# A minibinder at the surface of a RuvC-like resolvase

The target, a RuvC-like resolvase: MRILGVDTSLTATGLALIDIATWPPSNPPRQPGEPVSYSAQVVTVGAPKPTKDKTKQAMARRVRTLLSDIEEVFKEDRPEHVGMEALAYGARGEGAWVLPWIFGEVISLTVEYSVPLTVVATKARAKFATGNGNADKQTVLLAVNRLEPEAEVANDNEADAMSVGAVVCQKLGLPIWPVTAYRTDVVSKLGD

The starting minibinder, 63 residues long: MRIVVYPDGQIRVRFRPSEAISREEAKALAKELAREVLGSRDLVAYVFREANGDAKVLVRPRR

Predicted structure:
Amino acid sequence: MRILGVDTSLTATGLALIDIATWPPSNPPRQPGEPVSYSAQVVTVGAPKPTKDKTKQAMARRVRTLLSDIEEVFKEDRPEHVGMEALAYGARGEGAWVLPWIFGEVISLTVEYSVPLTVVATKARAKFATGNGNADKQTVLLAVNRLEPEAEVANDNEADAMSVGAVVCQKLGLPIWPVTAYRTDVVSKLGD
Amino acid sequence: MRIVVYPDGQIRVRFRPSEAISREEAKALAKELAREVLGSRDLVAYVFREANGDAKVLVRPRR
């Protein structure tokens, strides 16, 4: 089972590639709430350095370049489910049109490749990682690094992508992190 | 060039901006390095660009 977690950004999109071994079955059998055996990698993908050209078309070429790198994950080894963090608004300048566009284009990739999608609210992601929906990005990063010491999570976008991926894994009945009351609550409240 | 080997044998290779290299050359080099760790496997490579101009290549066994 392959899960992709995504936290969209023009300069630092976080991707979490999660692989769950569903065969052979564990011996003894996994107890309810016991995490599955998995591996995870996190990466950061950003648009290339800006050129002197500040036109909307130059921005669009940067966006298309970023999307082509993200699409490689779908082409080479298609995930069986995608989780995405919802947009948290406050973006200004070019971010006001660019960030919703990138978000929409990743959704479009899931449609193109027939991949199920779960969108996770920002507070749900923070709560799933830390138990606190109002946790700041540094608190989430520290919590994710304690949960994923081998993944070498380098920044908050990678931590957010990993957390969203972990939500999806638990939604599918394949928890990668310990099942707790607060994580169960997050999963029970997921939208479509 | 920096190489990171994960405990499960997966490999990440980083190229500096001064190392002008095509996507296909980066994949081929990373797969060659990965074969020393992963053995003769059917390998998949992903090229991820960063805003600073660095390129990372993630190599893993094909599922």

The site spans a sheet and a neighboring helix of the target. Its L15, L17, V43, V45 and V73 form a hydrophobic patch, bordered by the acidic D69, E72, E76 and D77. On another side lie the target's polar S39 and Q41, with R2, D19, E150 and E152 nearby. The starting binder sets F48, in its third strand, on the patch, while R23 and K27 reach from its helix to the acidic border.

All structures here are modelled, and every stated effect on binding rests on a calculation rather than an experiment. Each mutant is made from, and compared with, the best design so far, called the baseline. Edited residues always belong to the binder.

## The margins of the hydrophobic patch

The first mutant is Y6->L + P7->R + Y46->L. Y6, in the first strand, rests against target E152, and P7, in the following loop, against target E150. Y46, in the third strand, lies on target E72, V73 and E76. The mutant is a better predicted binder and becomes the baseline. L6 now meets target Q41, R7 has no lasting partner, and L46 lies against target E76 and D77. Binder R23 gains a salt bridge to target E72 and a hydrogen bond to target S68, although hydrogen bonds to target Q41 and D69 are lost. A smaller residue at 46 may leave E72 more accessible, but the edits cannot be credited separately.

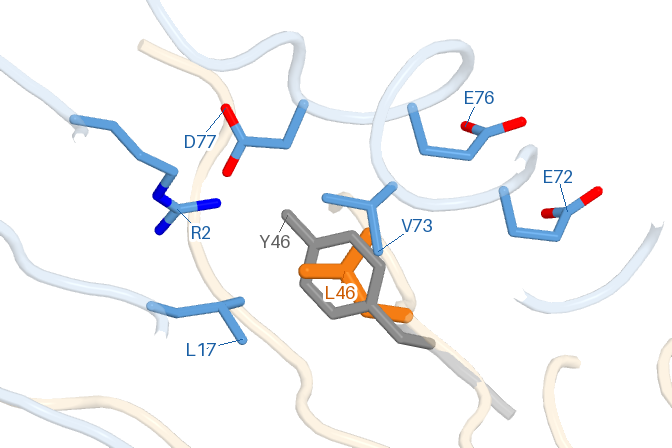
Y46->L near target E72, V73, E76 and D77, with the old side chain in gray, the new one in orange and target residues in blue. These views use one predicted model apiece and draw its polar contacts as dashes; the text follows the consensus of the predictions, so the two can differ.

L58->F enlarges a fourth-strand residue that only grazes target Q41. The edit is predicted to impair binding and is dropped. The ring lies against target Q41 and V43, while binder D8 comes close to the like-charged target D19. That repulsion might offset the added packing, though binder R63 also gains contacts, so the cause is uncertain.

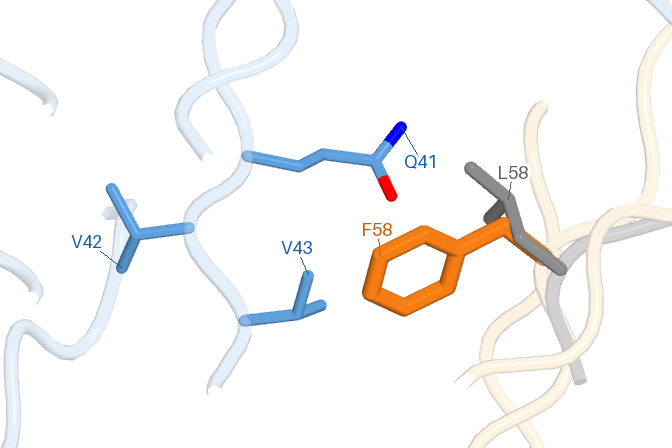
L58->F beside target Q41, V42 and V43.

## The acidic border and the loop at position 8

In the binder's helix, K27 forms salt bridges with target E72 and E76, and K27->E reverses its charge. The modelled interface deteriorates, so lysine stays. E27 finds no partner, and nearby binder R23 loses its hold on target S68 and E72. A carboxylate facing this acidic stretch is probably repelled.

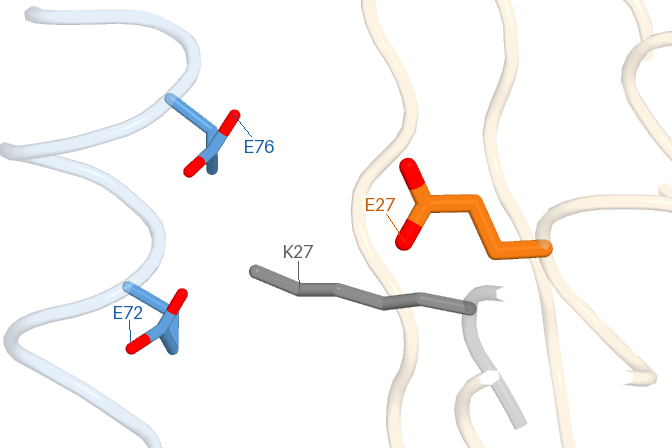
K27->E with target E72 and E76.

D8->E lengthens a loop side chain that lightly brushes target S39 and Q41. The calculation disfavors the edit, and it is not kept. E8 makes no persistent contact, and the hydrogen bond from binder R23 to target S68 disappears. The shorter aspartate may suit the turn better, but the contacts explain little.

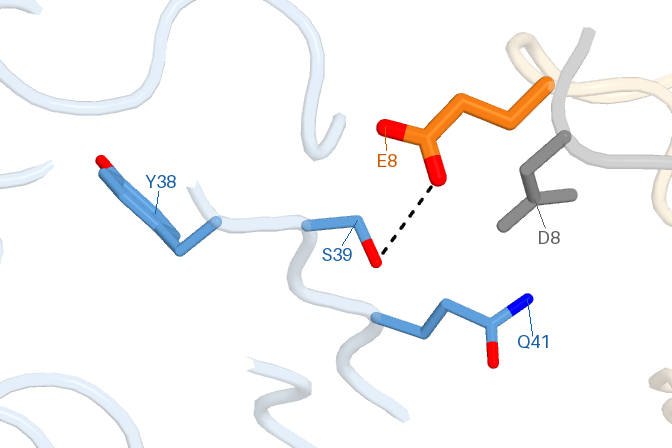
D8->E near target Y38, S39 and Q41.

## The central strand and its charged flanks

D8->G + F48->I + R63->K alters loop, center and tail together. D8 skims target S39 and Q41, and F48 nestles among target L15, L17, V43, V45 and V73. The terminal R63 pairs with target D19 while lying against the like-charged target R2. This is a far poorer predicted binder and is discarded. The model cannot place it reliably, so no new contacts can be read. Loss of the aromatic ring is a plausible cause, though glycine could also loosen the loop.

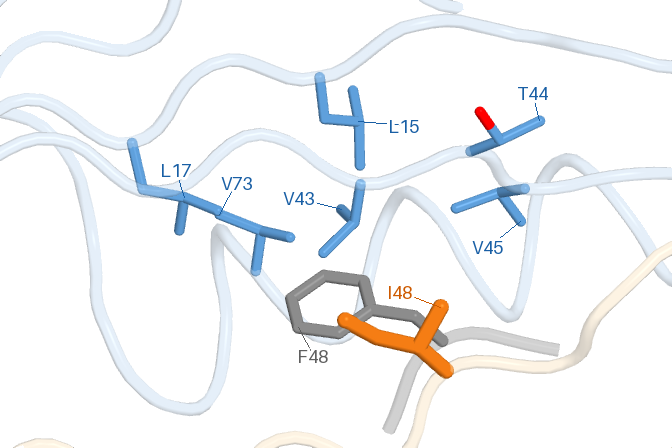
F48->I among target L15, L17, V43, V45 and V73.

In Q10->Y + R23->E + A51->S, the second-strand Q10 starts in marginal contact with target D19, and the loop residue A51 rests on target G46. R23 has salt bridges to target D69 and E72 and a hydrogen bond to target S68. By the model, the mutant is much less likely to bind, and the baseline stands. None of the new residues engages the target, and binder R49 loses both its backbone pairing with target G46 and its salt bridge to target D69. As at position 27, an acid facing acids is a likely culprit, although this reversal is not tested alone.

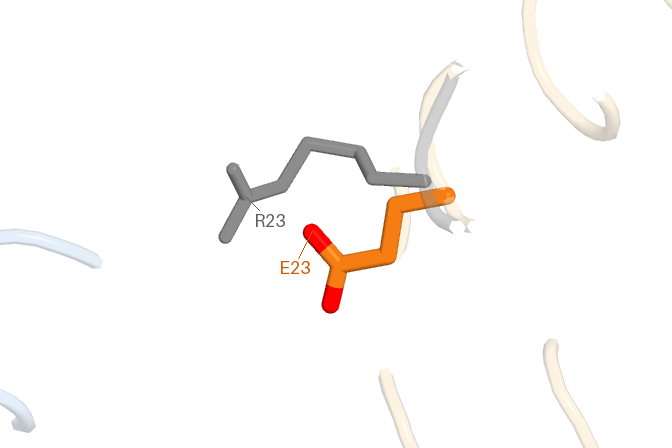
R23->E, with the old binder laid onto the new pose and no target residue near enough to draw.

R12->Q + A45->K + R60->Y runs across the binder's sheet. R12 has glancing contact with target Q41 and E152, as A45 does with target E76. R60 bridges target D19 and D77, close to the positive target R2. The calculation strongly disfavors the combination, which is set aside. No dependable bound arrangement emerges. Tyrosine cannot replace the salt bridges of R60, which may matter, but the other edits could contribute as well.

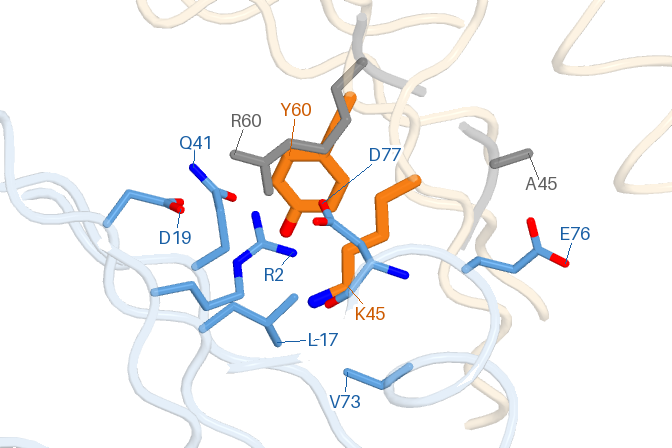
R60->Y and A45->K, with the mutant laid onto the earlier design's pose near target R2, D19, E76 and D77.

Next comes L6->N + V47->A + R63->N. L6 leans on target Q41, V47 in the third strand just reaches target D69, and R63 pairs with target D19 beside target R2. These edits are predicted to impair binding and are not carried forward. N6 and N63 make only faint contact, with target A40 and D19 respectively, and binder R49 loses its salt bridge to target D69. Lost packing and charge pairing seem to outweigh the gains, which include a hydrogen bond from the A47 backbone to target E72.

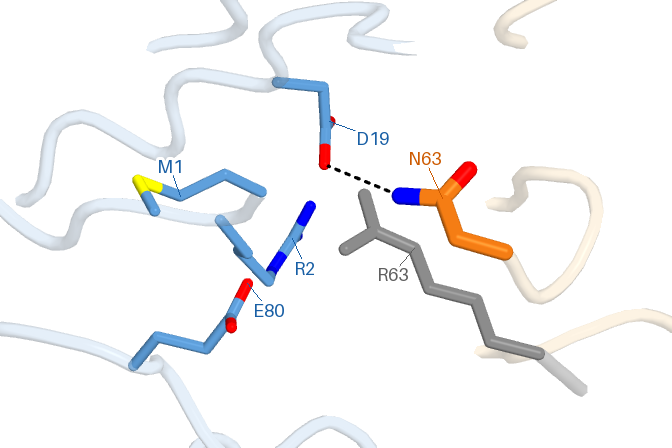
R63->N near target M1, R2, D19 and E80.

F48->V changes only the residue that spans target L15, L17, V43, V45 and V73. The modelled interface deteriorates sharply, and phenylalanine is retained. Valine still touches target V43 and V45 but no longer reaches L15, L17 or V73. A short, branched side chain apparently leaves the patch underfilled, which would also fit the earlier mutant carrying isoleucine here.

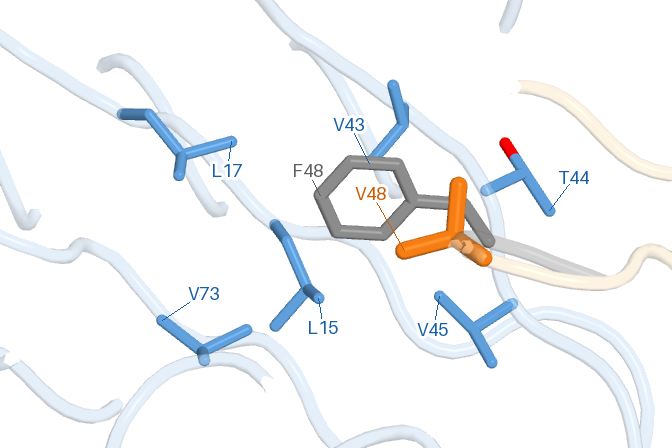
F48->V among target L15, L17, V43, V45 and V73.

## Outlying positions and the face of the sheet

P17->E falls in a binder loop that has no regular contact with the target. The calculation favors it, and it joins the baseline. E17 likewise has no partner on the target, so direct contacts do not explain the result. An effect on the loop's shape is one possibility.

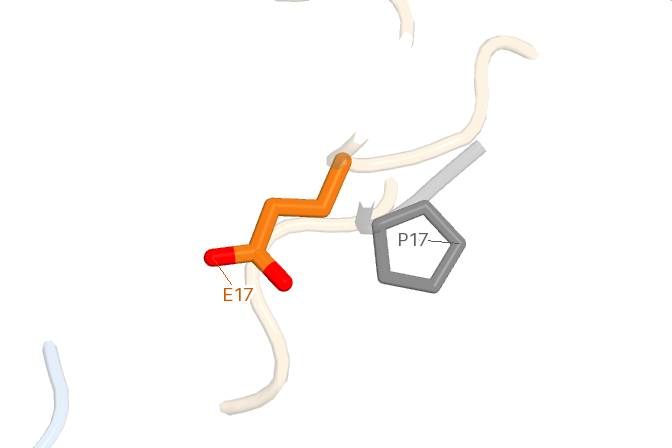
P17->E, with no target residue close enough to be shown.

In R2->K + S40->T + L58->F, neither the binder's first-strand R2 nor its loop residue S40 engages the target beforehand, while L58 rests on target Q41. The mutant is more likely to bind, by the model, and all three edits are kept. K2 forms a salt bridge with target E152, T40 stays free, and F58 covers target L17, Q41 and V43. Binder Q10 gains hydrogen bonds to target R2, D19 and S39, whereas the baseline's salt bridges from binder R7 to target E150 and from binder K27 to target E72 lapse. Since L58->F alone is disfavored in an earlier baseline, either its value depends on context or the accompanying edits supply the gain.

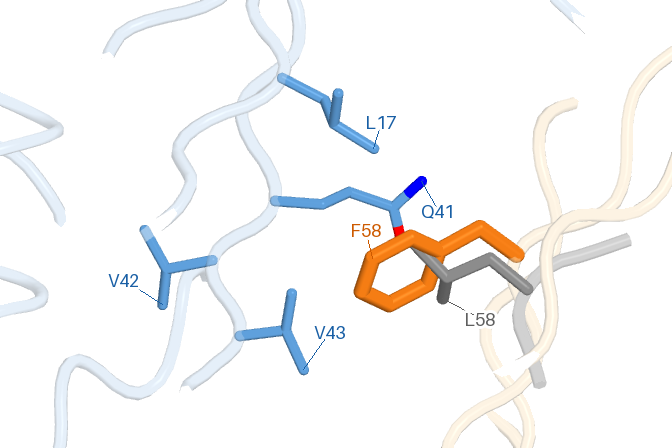
L58->F with target L17, Q41, V42 and V43.

L33->I + V47->T + A55->V affects the helix and the third and fourth strands, at positions with no consistent target contact in this baseline. The modelled interface improves, making this the new baseline. I33 and V55 remain out of contact, but the T47 backbone forms a hydrogen bond to target E72, against which binder L46 now rests too. Binder E50 and A51 gain hydrogen bonds to the backbone of target T44. Together the edits may adjust the binder's own packing and so seat its third strand more snugly.

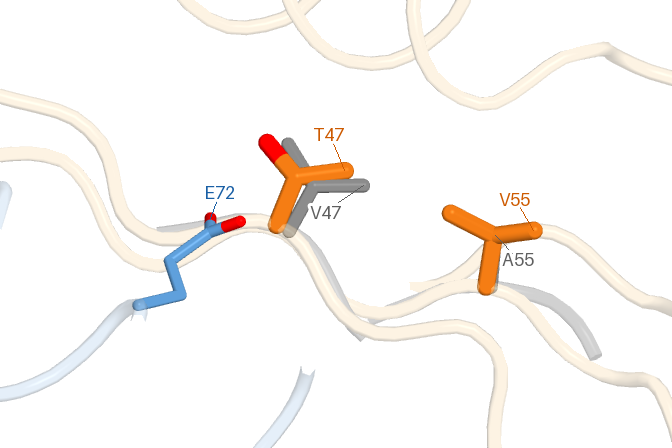
V47->T and A55->V, shown with target E72.

R23->K + T47->I + F58->L involves a salt bridge to target D69, the backbone hydrogen bond to target E72, and the ring lying over target L17, Q41 and V43. Predicted binding is essentially unchanged, and so the baseline stays. K23 preserves the salt bridge, I47 lacks the hydrogen bond, and L58 touches target L17 and Q41 but not V43. Unless opposing effects cancel, either positive residue serves at 23, and the ring at 58 is dispensable.

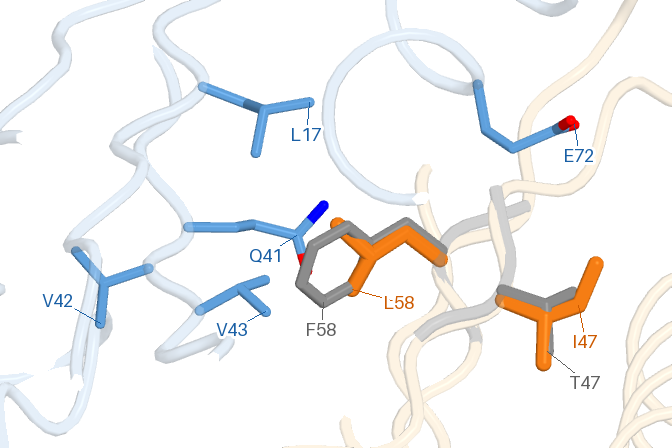
F58->L and T47->I with target L17, Q41, V43 and E72.

## The polar rim and the center of the patch

In L6->F + R7->P + P61->A, L6 begins against target Q41, R7 donates a hydrogen bond to the backbone of target Y38, and P61 in the fourth strand has no target partner. The result is a poorer predicted binder, which is not adopted. F6 lies on target S39 and Q41, while P7 and A61 make no lasting contact. Proline cannot donate the lost hydrogen bond, which may account for part of the decline.

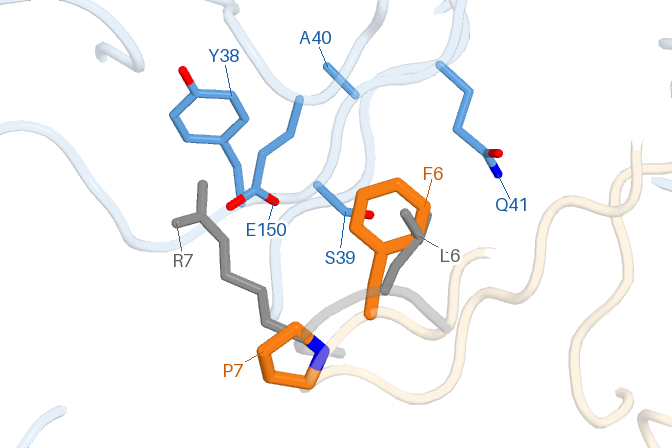
L6->F and R7->P near target Y38, S39, Q41 and E150.

R7->M + R12->W + R60->K replaces three arginines. R7 bonds to the backbone of target Y38, and R60 pairs with target D19 and D77. In this baseline, R12 forms a salt bridge with target E152 and hydrogen bonds to target Q41 and the backbone of target E150. The edits are predicted to impair binding severely, and none is kept. M7 loses contact. W12 still bonds to target Q41 and touches target V43, but gives up E150 and E152. Because K60 preserves its salt bridges, the lost polar contacts at 7 and 12 are the likelier cause.

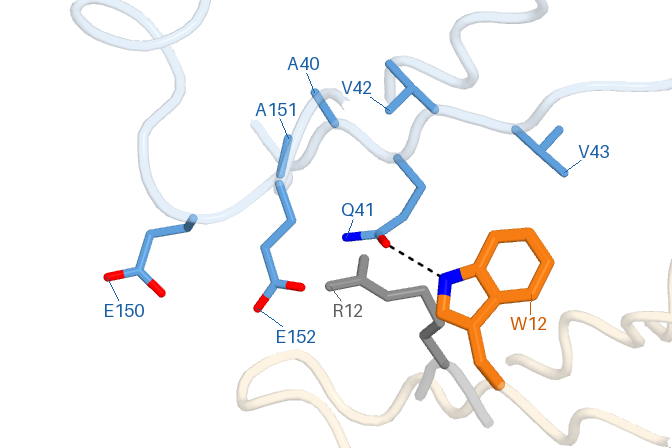
R12->W near target Q41, V43, E150 and E152.

F48->Y adds a hydroxyl to the ring that now sits on target V43, V45 and V73. The calculation rates the two designs about equally, and F48 remains. Tyrosine contacts target L15, V43, V45 and E72 and forms a hydrogen bond to the backbone of target V73. Set beside the valine result, this suggests that the large ring is what counts, with no net benefit from the hydroxyl.

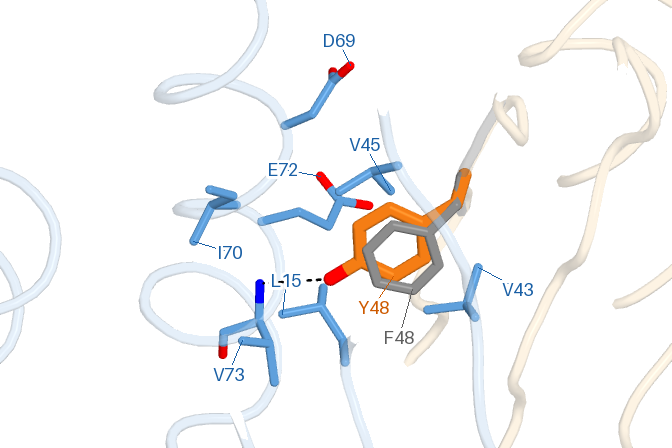
F48->Y among target L15, V43, V45, E72 and V73.

## The interface as a whole

The best design overall carries R2->K + Y6->L + P7->R + P17->E + L33->I + S40->T + Y46->L + V47->T + A55->V + L58->F. It is a far better predicted binder than the starting design, and its interface is modelled with confidence.

Its sequence: MKIVVLRDGQIRVRFRESEAISREEAKALAKEIAREVLGTRDLVALTFREANGDVKVFVRPRR

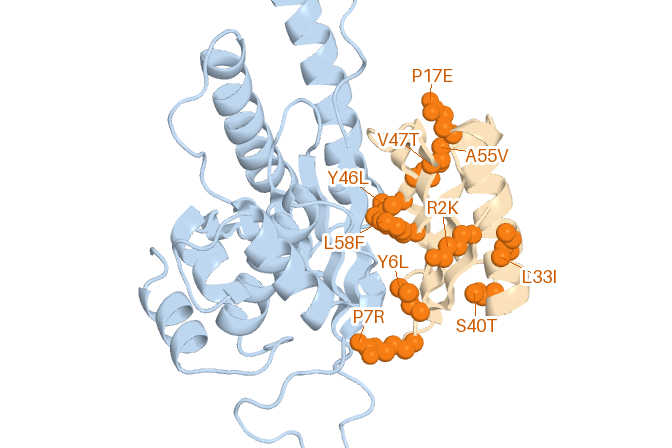
The whole final complex, with the target in pale blue, the binder in pale orange and side chains that differ from the start as orange spheres.

The predictions favor an aromatic residue, phenylalanine or tyrosine, at binder position 48, over target V43, V45 and V73. Hydrophobic side chains flank it, with leucine at 46 and leucine or phenylalanine at 58, depending on context. Hydrogen bonds to target E72 and the backbone of target T44 appear to hold the third strand and its adjoining loop in place.

Around this center, the calculation prefers positive side chains facing the target's acids: binder position 23 toward D69, 60 toward D19 and D77, 63 toward D77 and E80, and 2 and 12 toward E152. Binder R7, D8 and Q10 supply hydrogen bonds around target Y38 and S39. Most of these assignments rest on modelled contacts and combined edits, so they are less certain than the preference at 48.

By the model, the things to avoid are a small branched residue at 48, glutamate at 8 or 27 and probably at 23, and the exchange of arginines at 7, 12 and 60 for uncharged side chains, even where the replacement adds packing.